Scientist: The binder covers a stretch of strands, loops and a short helix on a PEGA domain-containing protein from Nitrospinaceae.

The target sequence is MQYIQVKYPERRQVLMDDVEVGFTRDREGKECVLEIPEGSHTIRLGGLHDFLPLAQDVDLSQTSRDNPQRLEFIPATDRIPAP

The starting antibody Fv is VH: QVQLPESGPRLVKPSETLSLTCSVSGESITSRPAFWTWIRQHPGKGLEWIGNIYLREITDYSPSLKTRLTISIDTSKNQFYLRLNSATAADTAVYYCARLGIIRIDGEYYARGMDVWGQGTTVTVSS VL: DIVMTQSPLSLPVTPGEPASISCRSSQSVYYDDGISLLDWYLQKPGQSPQLLIYLASRRASGVPDRFSGSGSGTYFTLKISRVEAEDVGVYYCMQTLLPPITFGQGTKVEIK

The predicted pose of the binder on its target:
């Protein structure tokens, strides 16, 4: 098993090869470490597609729970703040 | 009260560019987040998502059309646009613009469905 | 791509009777907290589609109480408790979990 950590400022569903594998953050707001199989995968976030990049490809090997592969998605710069 | 009339040429010759305009009235395109969407319907067939644009920044396109497709927005005119290059007879359809809305539930944001649709415009691609 | 499959494709109805349409997705459209990203639309003859149900079970503004949606994950149902003549048209389910956004093939509801 390999490990990723997806950086995003909000809690969003994380999908590996279009299958849910967890969330960016737990309900307390802490970043999650997610388990995924070794090899090449495409990572996306579910729900609203108001972030970039829309997908990221990874090729995973030699990760651990203490040293996961880190990915970052950036919210759209024109996002309207909460009222 | 929000309306999304589509406009553009009704007849397009093969190999030319199909260009449509959606004029948004009753609200500003920039006043709230929404996904401004194009959808088409071939004669006697179901609905097909073409793509959408989130403000000026994020376009998302149907993979089958992506290489020929541009969706853009002009906030000063309160309009968004569809350009489909290299038109063929297979692009003959009724074209709709729609607003894919956003709702907040318990502090989280979700797609709220396509809650406003234009009346549709028929485009025929023929010699 | 998430494939949405509706059943039945044609549904003749008698006014006053209930009707039910199902929608199955090729993979889960469940998000979190009991929320699935599944909508229902009605396209009446000669009209644009109109939103009936969003998030699987929530009625859009102005939609009569006789319409209800249920289901989660991969299987969803739209029910009309008592069909009226104005309910004829083609019903579509749609998912927004993952692009491309995809519709079911449609269910044509007509008076028998």
């Amino acid at each position: 098993m390999q490990y990723i950590q997806v950086k995003y400022p909000e809690r969003r569903q994380v999908l590996m090869d279009d299958v849910e594998v967890g969330f960016t953050r737990d309900r307390e707001g802490k970043e999650c470490v997610l388990e995924i199989p070794e090899g090449s995968h495409t990572i996306r976030l579910g729900g609203l597609h108001d972030f970039l990049p829309l997908a990221q490809d990874v090729d995973l090997s030699q990760t651990s729970r203490d040293n996961p592969q880190r990915l970052e998605f950036i919210p759209a710069t024109d996002r309207i703040p909460a009222p | 009260q929000v309306q999304l009339p589509e406009s553009g040429p009704r007849l397009v010759k093969p190999s030319e560019t199909l260009s449509l305009t959606c004029s948004v009235s009753g609200e500003s395109i920039t006043s709230r987040p929404a996904f401004w969407t194009w959808i088409r319907q071939h004669p006697g067939k179901g609905l097909e998502w073409i793509g959408n644009i989130y403000l000026r920044e994020i376009t998302d396109y149907s993979p089958s059309l992506k290489t020929r497709l541009t969706i853009s927005i002009d906030t000063s005119k309160n309009q968004f646009y569809l350009r489909l290059n290299s038109a063929t007879a297979a692009d003959t359809a009724v074209y709709y613009c729609a607003r894919l809305g956003i709702i907040r539930i318990d502090g989280e944001y979700y797609a709220r469905g396509m809650d406003v649709w234009g009346q549709g415009t028929t485009v025929t691609v023929s010699s | 791509d998430i494939v949405m499959t509706q059943s039945p494709l044609s549904l003749p109805v008698t006014p006053g009777e209930p009707a039910s349409i199902s929608c199955r997705s090729s993979q889960s459209v469940y998000y979190d907290d009991g929320i699935s990203l599944l909508d229902w639309y009605l396209q009446k003859p000669g009209q644009s589609p109109q939103l009936l149900i969003y998030l699987a079970s929530r009625r859009a503004s102005g939609v009569p109480d006789r319409f209800s949606g249920s289901g989660s994950g991969t299987y969803f149902t739209l029910k009309i408790s008592r069909v009226e003549a104005e309910d004829v048209g083609v019903y579509y389910c749609m998912q927004t979990l993952l692009p491309p956004i995809t519709f079911g093939q449609g269910t044509k509801v007509e008076i028998k």

How should we read the results?

Colleague: Every structure and binding outcome here is computed, not measured. Numbering is sequential along each chain. H: marks the heavy chain, L: the light chain, and unprefixed residues are the target's. Each round is compared with the template, the best design so far.

Scientist: Round one is L:L98->V in CDR-L3, where leucine rests against L15 and D18. What happens?

Colleague: It is predicted to impair binding. No reliable placement emerges for the complex, so I can only infer that valine is too short to cover that patch.

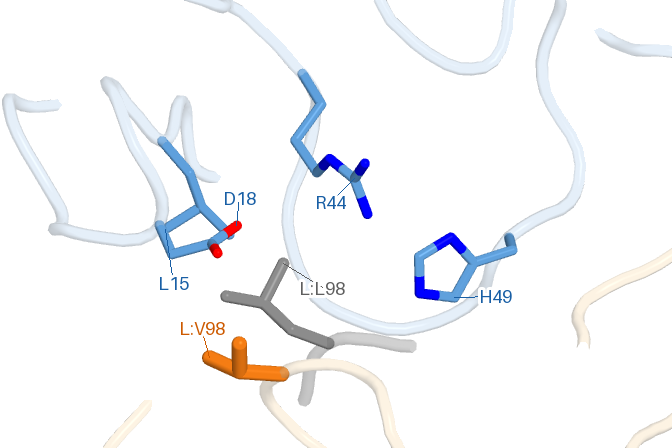
L:L98->V beside L15, D18, R44 and H49, with the old side chain gray, the new one orange and target residues blue. Throughout, dashed lines are the polar contacts of just the one model drawn; only those that persist from model to model count as bonds in the text.

Scientist: What about L:L98->F together with H:A111->T, at a CDR-H3 alanine that only grazes L48?

Colleague: The predicted effect is negative. Phenylalanine still meets L15 and D18, and threonine settles against L48. These contacts don't explain the loss, and neither mutation can be blamed separately.

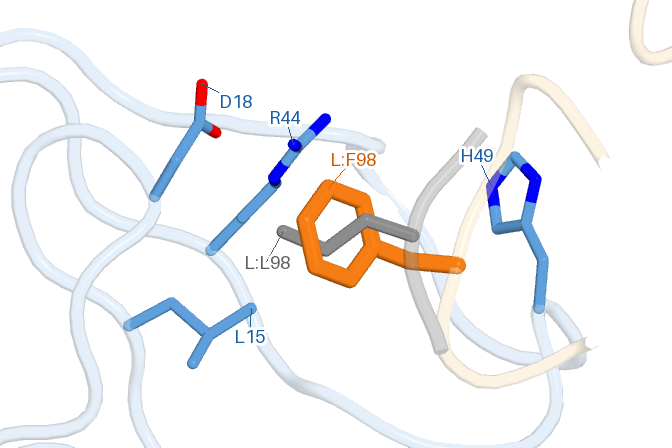
L:L98->F with L15, D18, R44 and H49.

Scientist: Next door, L:P99 lies against H49 and hydrogen-bonds to R44 through its backbone. How does L:P99->D fare?

Colleague: This mutation is predicted to impair binding. Aspartate hydrogen-bonds to H49, but the R44 bond goes, as does the backbone bond from L:Y30 to Q13. A charge here may unsettle the neighboring light-chain contacts.

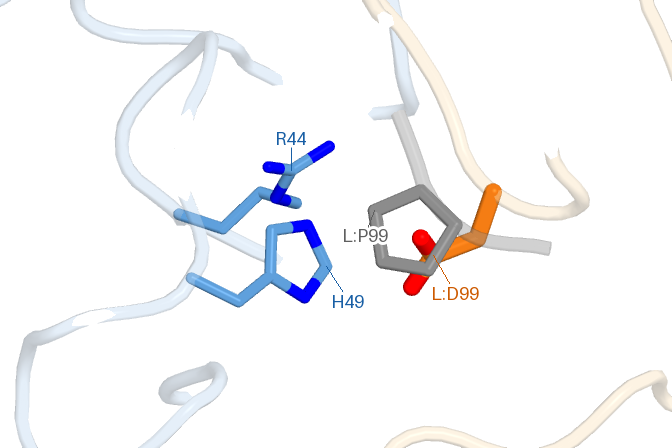
L:P99->D near R44 and H49.

Scientist: And L:P99->L, replacing the same proline between R44 and H49?

Colleague: The predicted effect is about neutral, so the template stays. Leucine only brushes those residues, while H:I58 and H:D60 pick up contact with H49. Proline seems replaceable by another nonpolar residue.

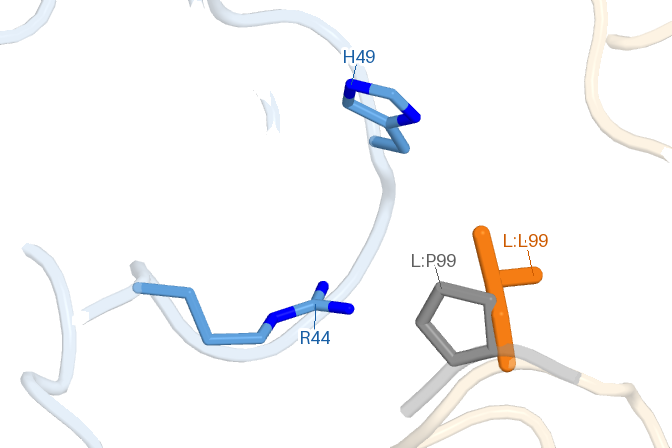
L:P99->L near R44 and H49.

Scientist: In CDR-H2, H:E57 touches A76 and T77 and hydrogen-bonds to the latter. What does H:E57->G do?

Colleague: Binding is predicted to be essentially unchanged, and we keep the template. Glycine makes no lasting contact. The glutamate's bonds may be worth little because water can satisfy the same groups.

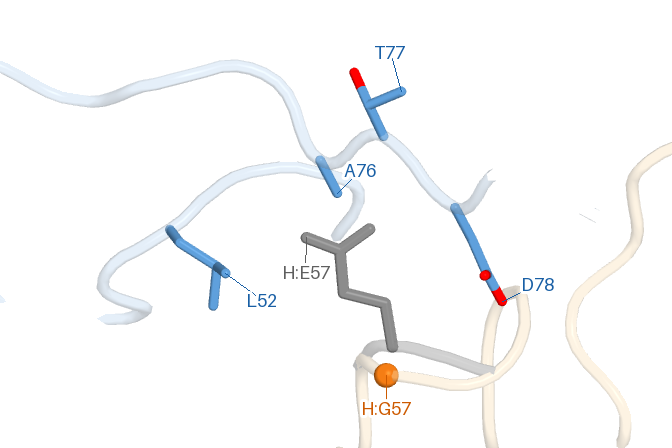
H:E57->G with L52, A76, T77 and D78.

Scientist: L:D32 in CDR-L1 forms salt bridges with R11 and R27 and leans on F23. What comes of L:D32->W?

Colleague: The predicted effect is strongly negative, and the binder's position becomes uncertain. Tryptophan removes the charge that complements those arginines and probably crowds the site too.

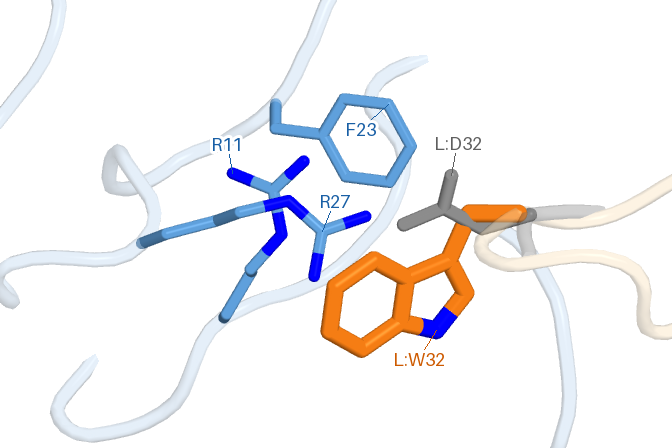
L:D32->W among R11, F23 and R27.

Scientist: Its neighbor L:D33 also has a salt bridge to R27. How about L:D33->E?

Colleague: That is predicted to improve binding, and it becomes the template. Glutamate keeps the charge but makes only glancing contact with R27. H:I58 and H:D60 gain contact with H49, yet they also did so in the neutral L:P99->L round, so the contacts leave this gain unexplained.

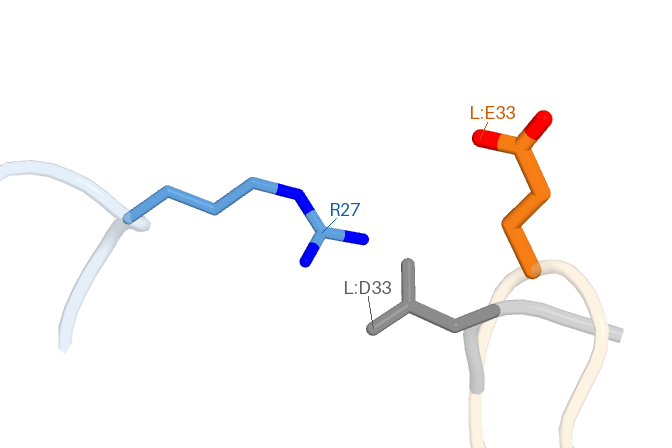
L:D33->E beside R27.

Scientist: H:F35 in CDR-H1 sits against L48, H49 and D50. What follows from H:F35->S?

Colleague: It is predicted to impair binding severely, with no dependable arrangement of the complex. Serine presumably leaves a gap where the ring covered that target loop.

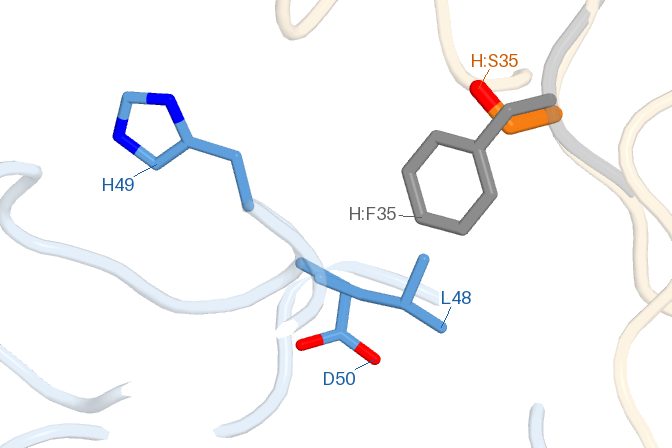
H:F35->S with L48, H49 and D50.

Scientist: In this template, L:L97 in CDR-L3 makes a backbone-to-backbone hydrogen bond with G47. What about L:L97->R?

Colleague: The predicted effect is strongly negative, and the docking is again uncertain. Arginine could in principle keep a backbone bond, so its length or charge is the likelier problem.

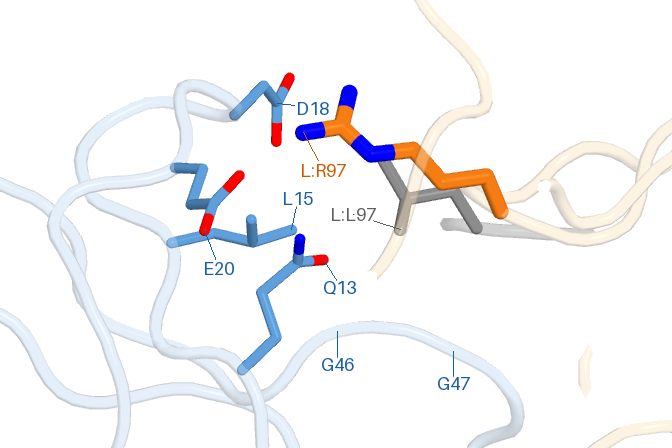
L:L97->R with Q13, L15, D18, E20, G46 and G47.

Scientist: Now take H:F35->Y, at the ring covering L48, H49 and D50, along with L:Q27->R, where a CDR-L1 glutamine hydrogen-bonds to the D18 backbone.

Colleague: Together they are predicted to impair binding. Arginine keeps the D18 bond, while tyrosine still touches L48 and H49 and bonds to the H49 backbone. The binder shifts, separating H:Y54 from A76 and H:I58 from D50. This round alone can't assign the cause.

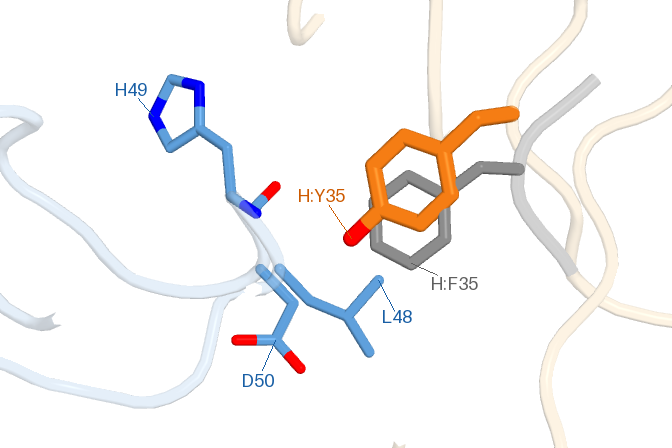
H:F35->Y with L48, H49 and D50.

Scientist: L:L98 now contacts R44 as well as L15 and D18. What does L:L98->E give?

Colleague: A large negative predicted effect. Glutamate forms a salt bridge with R44 but lies close to the like-charged D18, and the binder moves. Repulsion and lost nonpolar contact probably outweigh the new pairing.

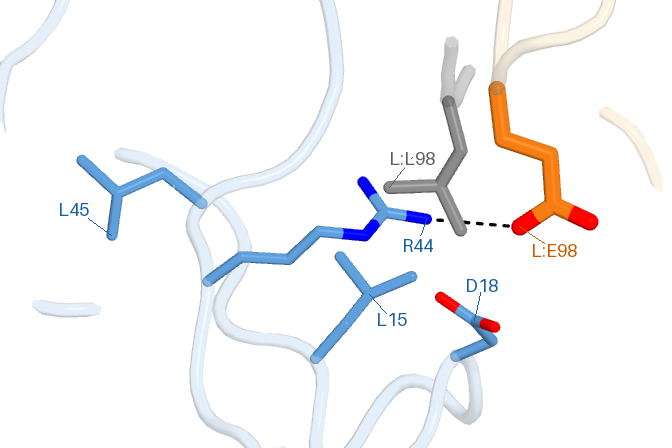
L:L98->E among L15, D18, R44 and L45.

Scientist: What about H:F35->Y by itself, against the same L48, H49 and D50?

Colleague: It too is predicted to impair binding. Tyrosine hydrogen-bonds to the backbones of H49 and D50, and the binder shifts as it did with the pair. The hydroxyl apparently fits only at a cost elsewhere. This mutation could account for the pair's result, leaving L:Q27->R unresolved.

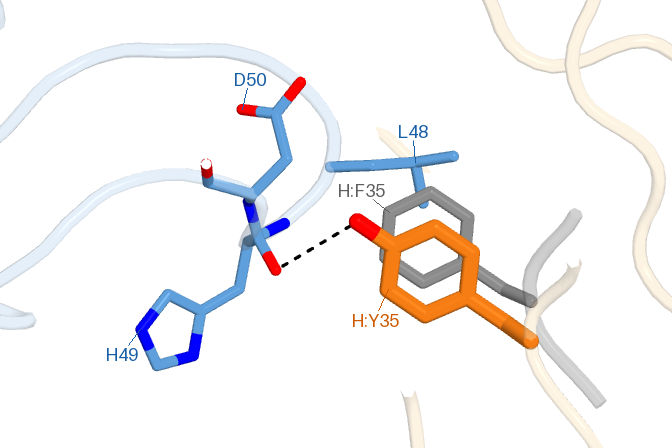
The single mutation H:F35->Y beside L48, H49 and D50.

Scientist: L:Y31 in CDR-L1 contacts Q13, F23 and G46 and hydrogen-bonds to the Q13 backbone. How does L:Y31->N turn out?

Colleague: The predicted effect is sharply negative, with no trustworthy binding position. Asparagine can form hydrogen bonds, but it probably cannot replace the ring's broad surface.

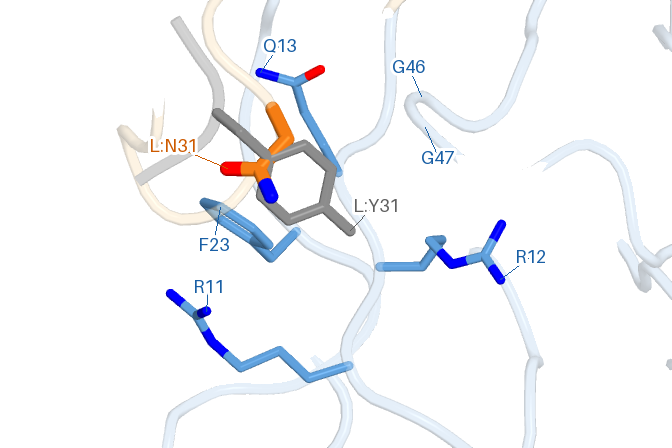
L:Y31->N laid onto the earlier design's pose, with R11, R12, Q13, F23, G46 and G47.

Scientist: What does L:L98->V do in the current template, where leucine spans L15, D18 and R44?

Colleague: Here it is predicted to impair binding greatly. Valine reaches only D18, and the bonds from L:Q27 to D18 and from L:P99 to R44 disappear. With phenylalanine, glutamate and valine all in poorer designs, leucine's particular shape seems to matter.

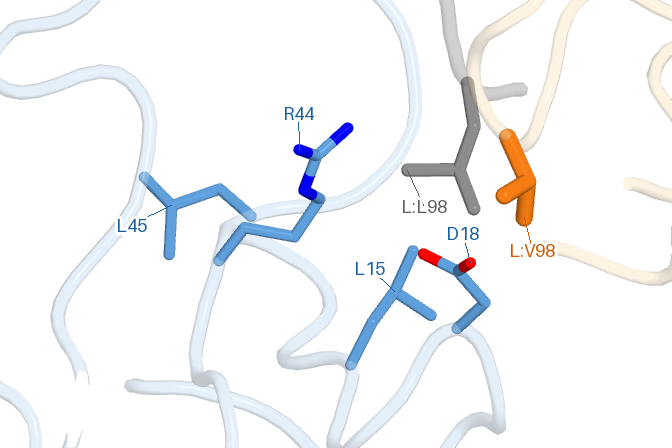
L:L98->V with L15, D18, R44 and L45.

Scientist: H:E108 in CDR-H3 has a salt bridge with R11 in this template. What about H:E108->K?

Colleague: The predicted effect is negative. Lysine puts a positive charge near R11, probably turning attraction into repulsion. L:Y31 gains a hydrogen bond to R12, but that evidently doesn't compensate.

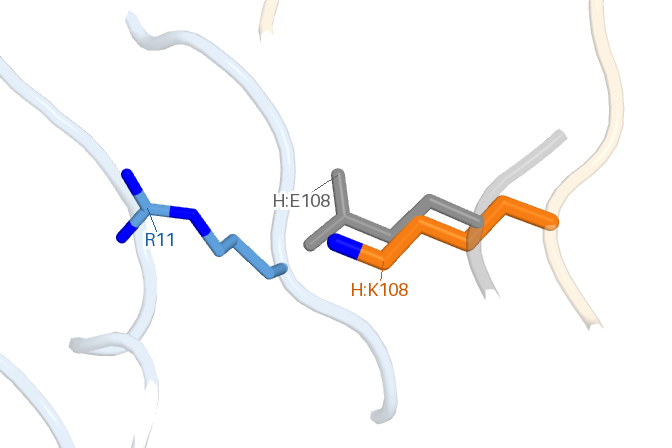
H:E108->K beside R11.

Scientist: The adjacent H:Y109 makes only light contact with L48. And H:Y109->K?

Colleague: This one is predicted to improve binding and is carried forward. Lysine forms a salt bridge with D50, and H:R104 gains one with E10. Trading a little-used ring for a complementary charge likely helps, even though L:P99 loses its bond to R44.

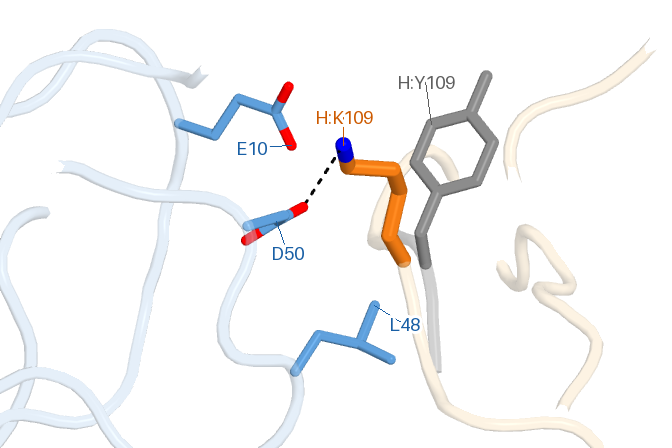
H:Y109->K with E10, L48 and D50.

Scientist: Consider H:A111->L, at the alanine grazing L48, with L:L97->Q, at the leucine whose backbone bonds to G47.

Colleague: The pair's predicted effect is positive, so both enter the template. H:L111 nestles against L48, L:Q97 hydrogen-bonds to Q13, and L:Y31 gains contact with G47. Fuller nonpolar contact and a neutral polar partner are both plausible benefits, but their shares can't be separated.

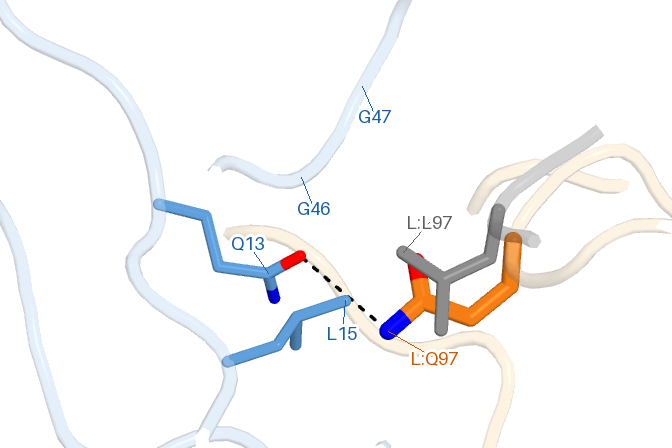
L:L97->Q with Q13, L15, G46 and G47.

Scientist: L:E33 still just skims R27. What happens with L:E33->D, restoring the original residue?

Colleague: It is predicted to impair binding. The R27 salt bridge returns, but H:E108 loses its own with R11, and H:I58 leaves D50. Aspartate's pairing may come at the expense of other contacts. Glutamate comes out ahead in both comparisons.

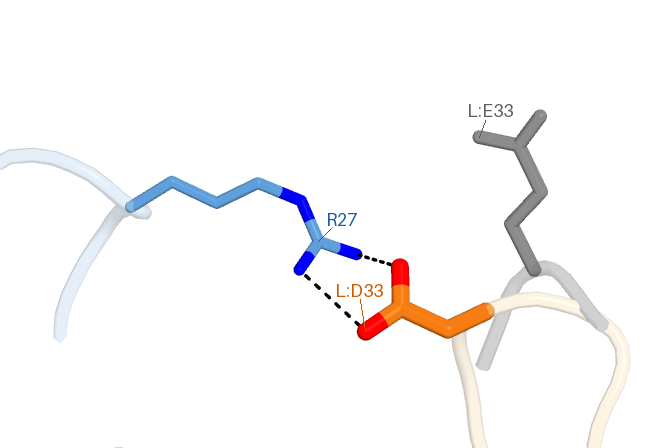
L:E33->D beside R27.

Scientist: Which design is best overall?

Colleague: The one carrying L:D33->E, H:Y109->K, H:A111->L and L:L97->Q. It is predicted to bind far better than the start, and its interface is modelled with confidence.

Its sequences are VH: QVQLPESGPRLVKPSETLSLTCSVSGESITSRPAFWTWIRQHPGKGLEWIGNIYLREITDYSPSLKTRLTISIDTSKNQFYLRLNSATAADTAVYYCARLGIIRIDGEKYLRGMDVWGQGTTVTVSS VL: DIVMTQSPLSLPVTPGEPASISCRSSQSVYYDEGISLLDWYLQKPGQSPQLLIYLASRRASGVPDRFSGSGSGTYFTLKISRVEAEDVGVYYCMQTQLPPITFGQGTKVEIK

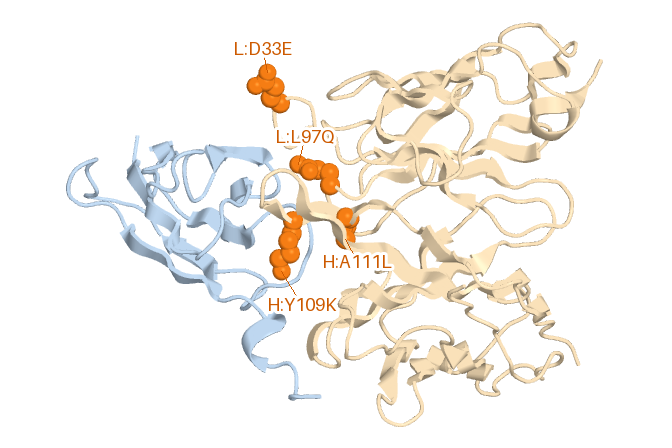
The whole final complex, with the target pale blue, the binder pale orange and the side chains that differ from the start as orange spheres.

Scientist: So what does this target want from a binder?

Colleague: The predictions favor phenylalanine at H:35 against L48 and H49, tyrosine at L:31 across Q13 and F23, and leucine at L:98 beside D18. They favor charges matched to their neighbors: L:D32 for R11 and R27, H:E108 for R11, and H:K109 for D50. Glutamate is preferred to aspartate at L:33. Leucine at H:111 against L48 and glutamine at L:97 facing Q13 are favored as a pair. H:57 tolerates glycine, and L:99 tolerates leucine.

The changes to avoid are shrinking H:F35, L:Y31 or L:L98, adding a hydroxyl to H:F35, and placing tryptophan at L:32, arginine at L:97, lysine at H:108 or an acid at L:98 or L:99. A new hydrogen bond or salt bridge is not enough for a predicted gain when the surrounding fit suffers.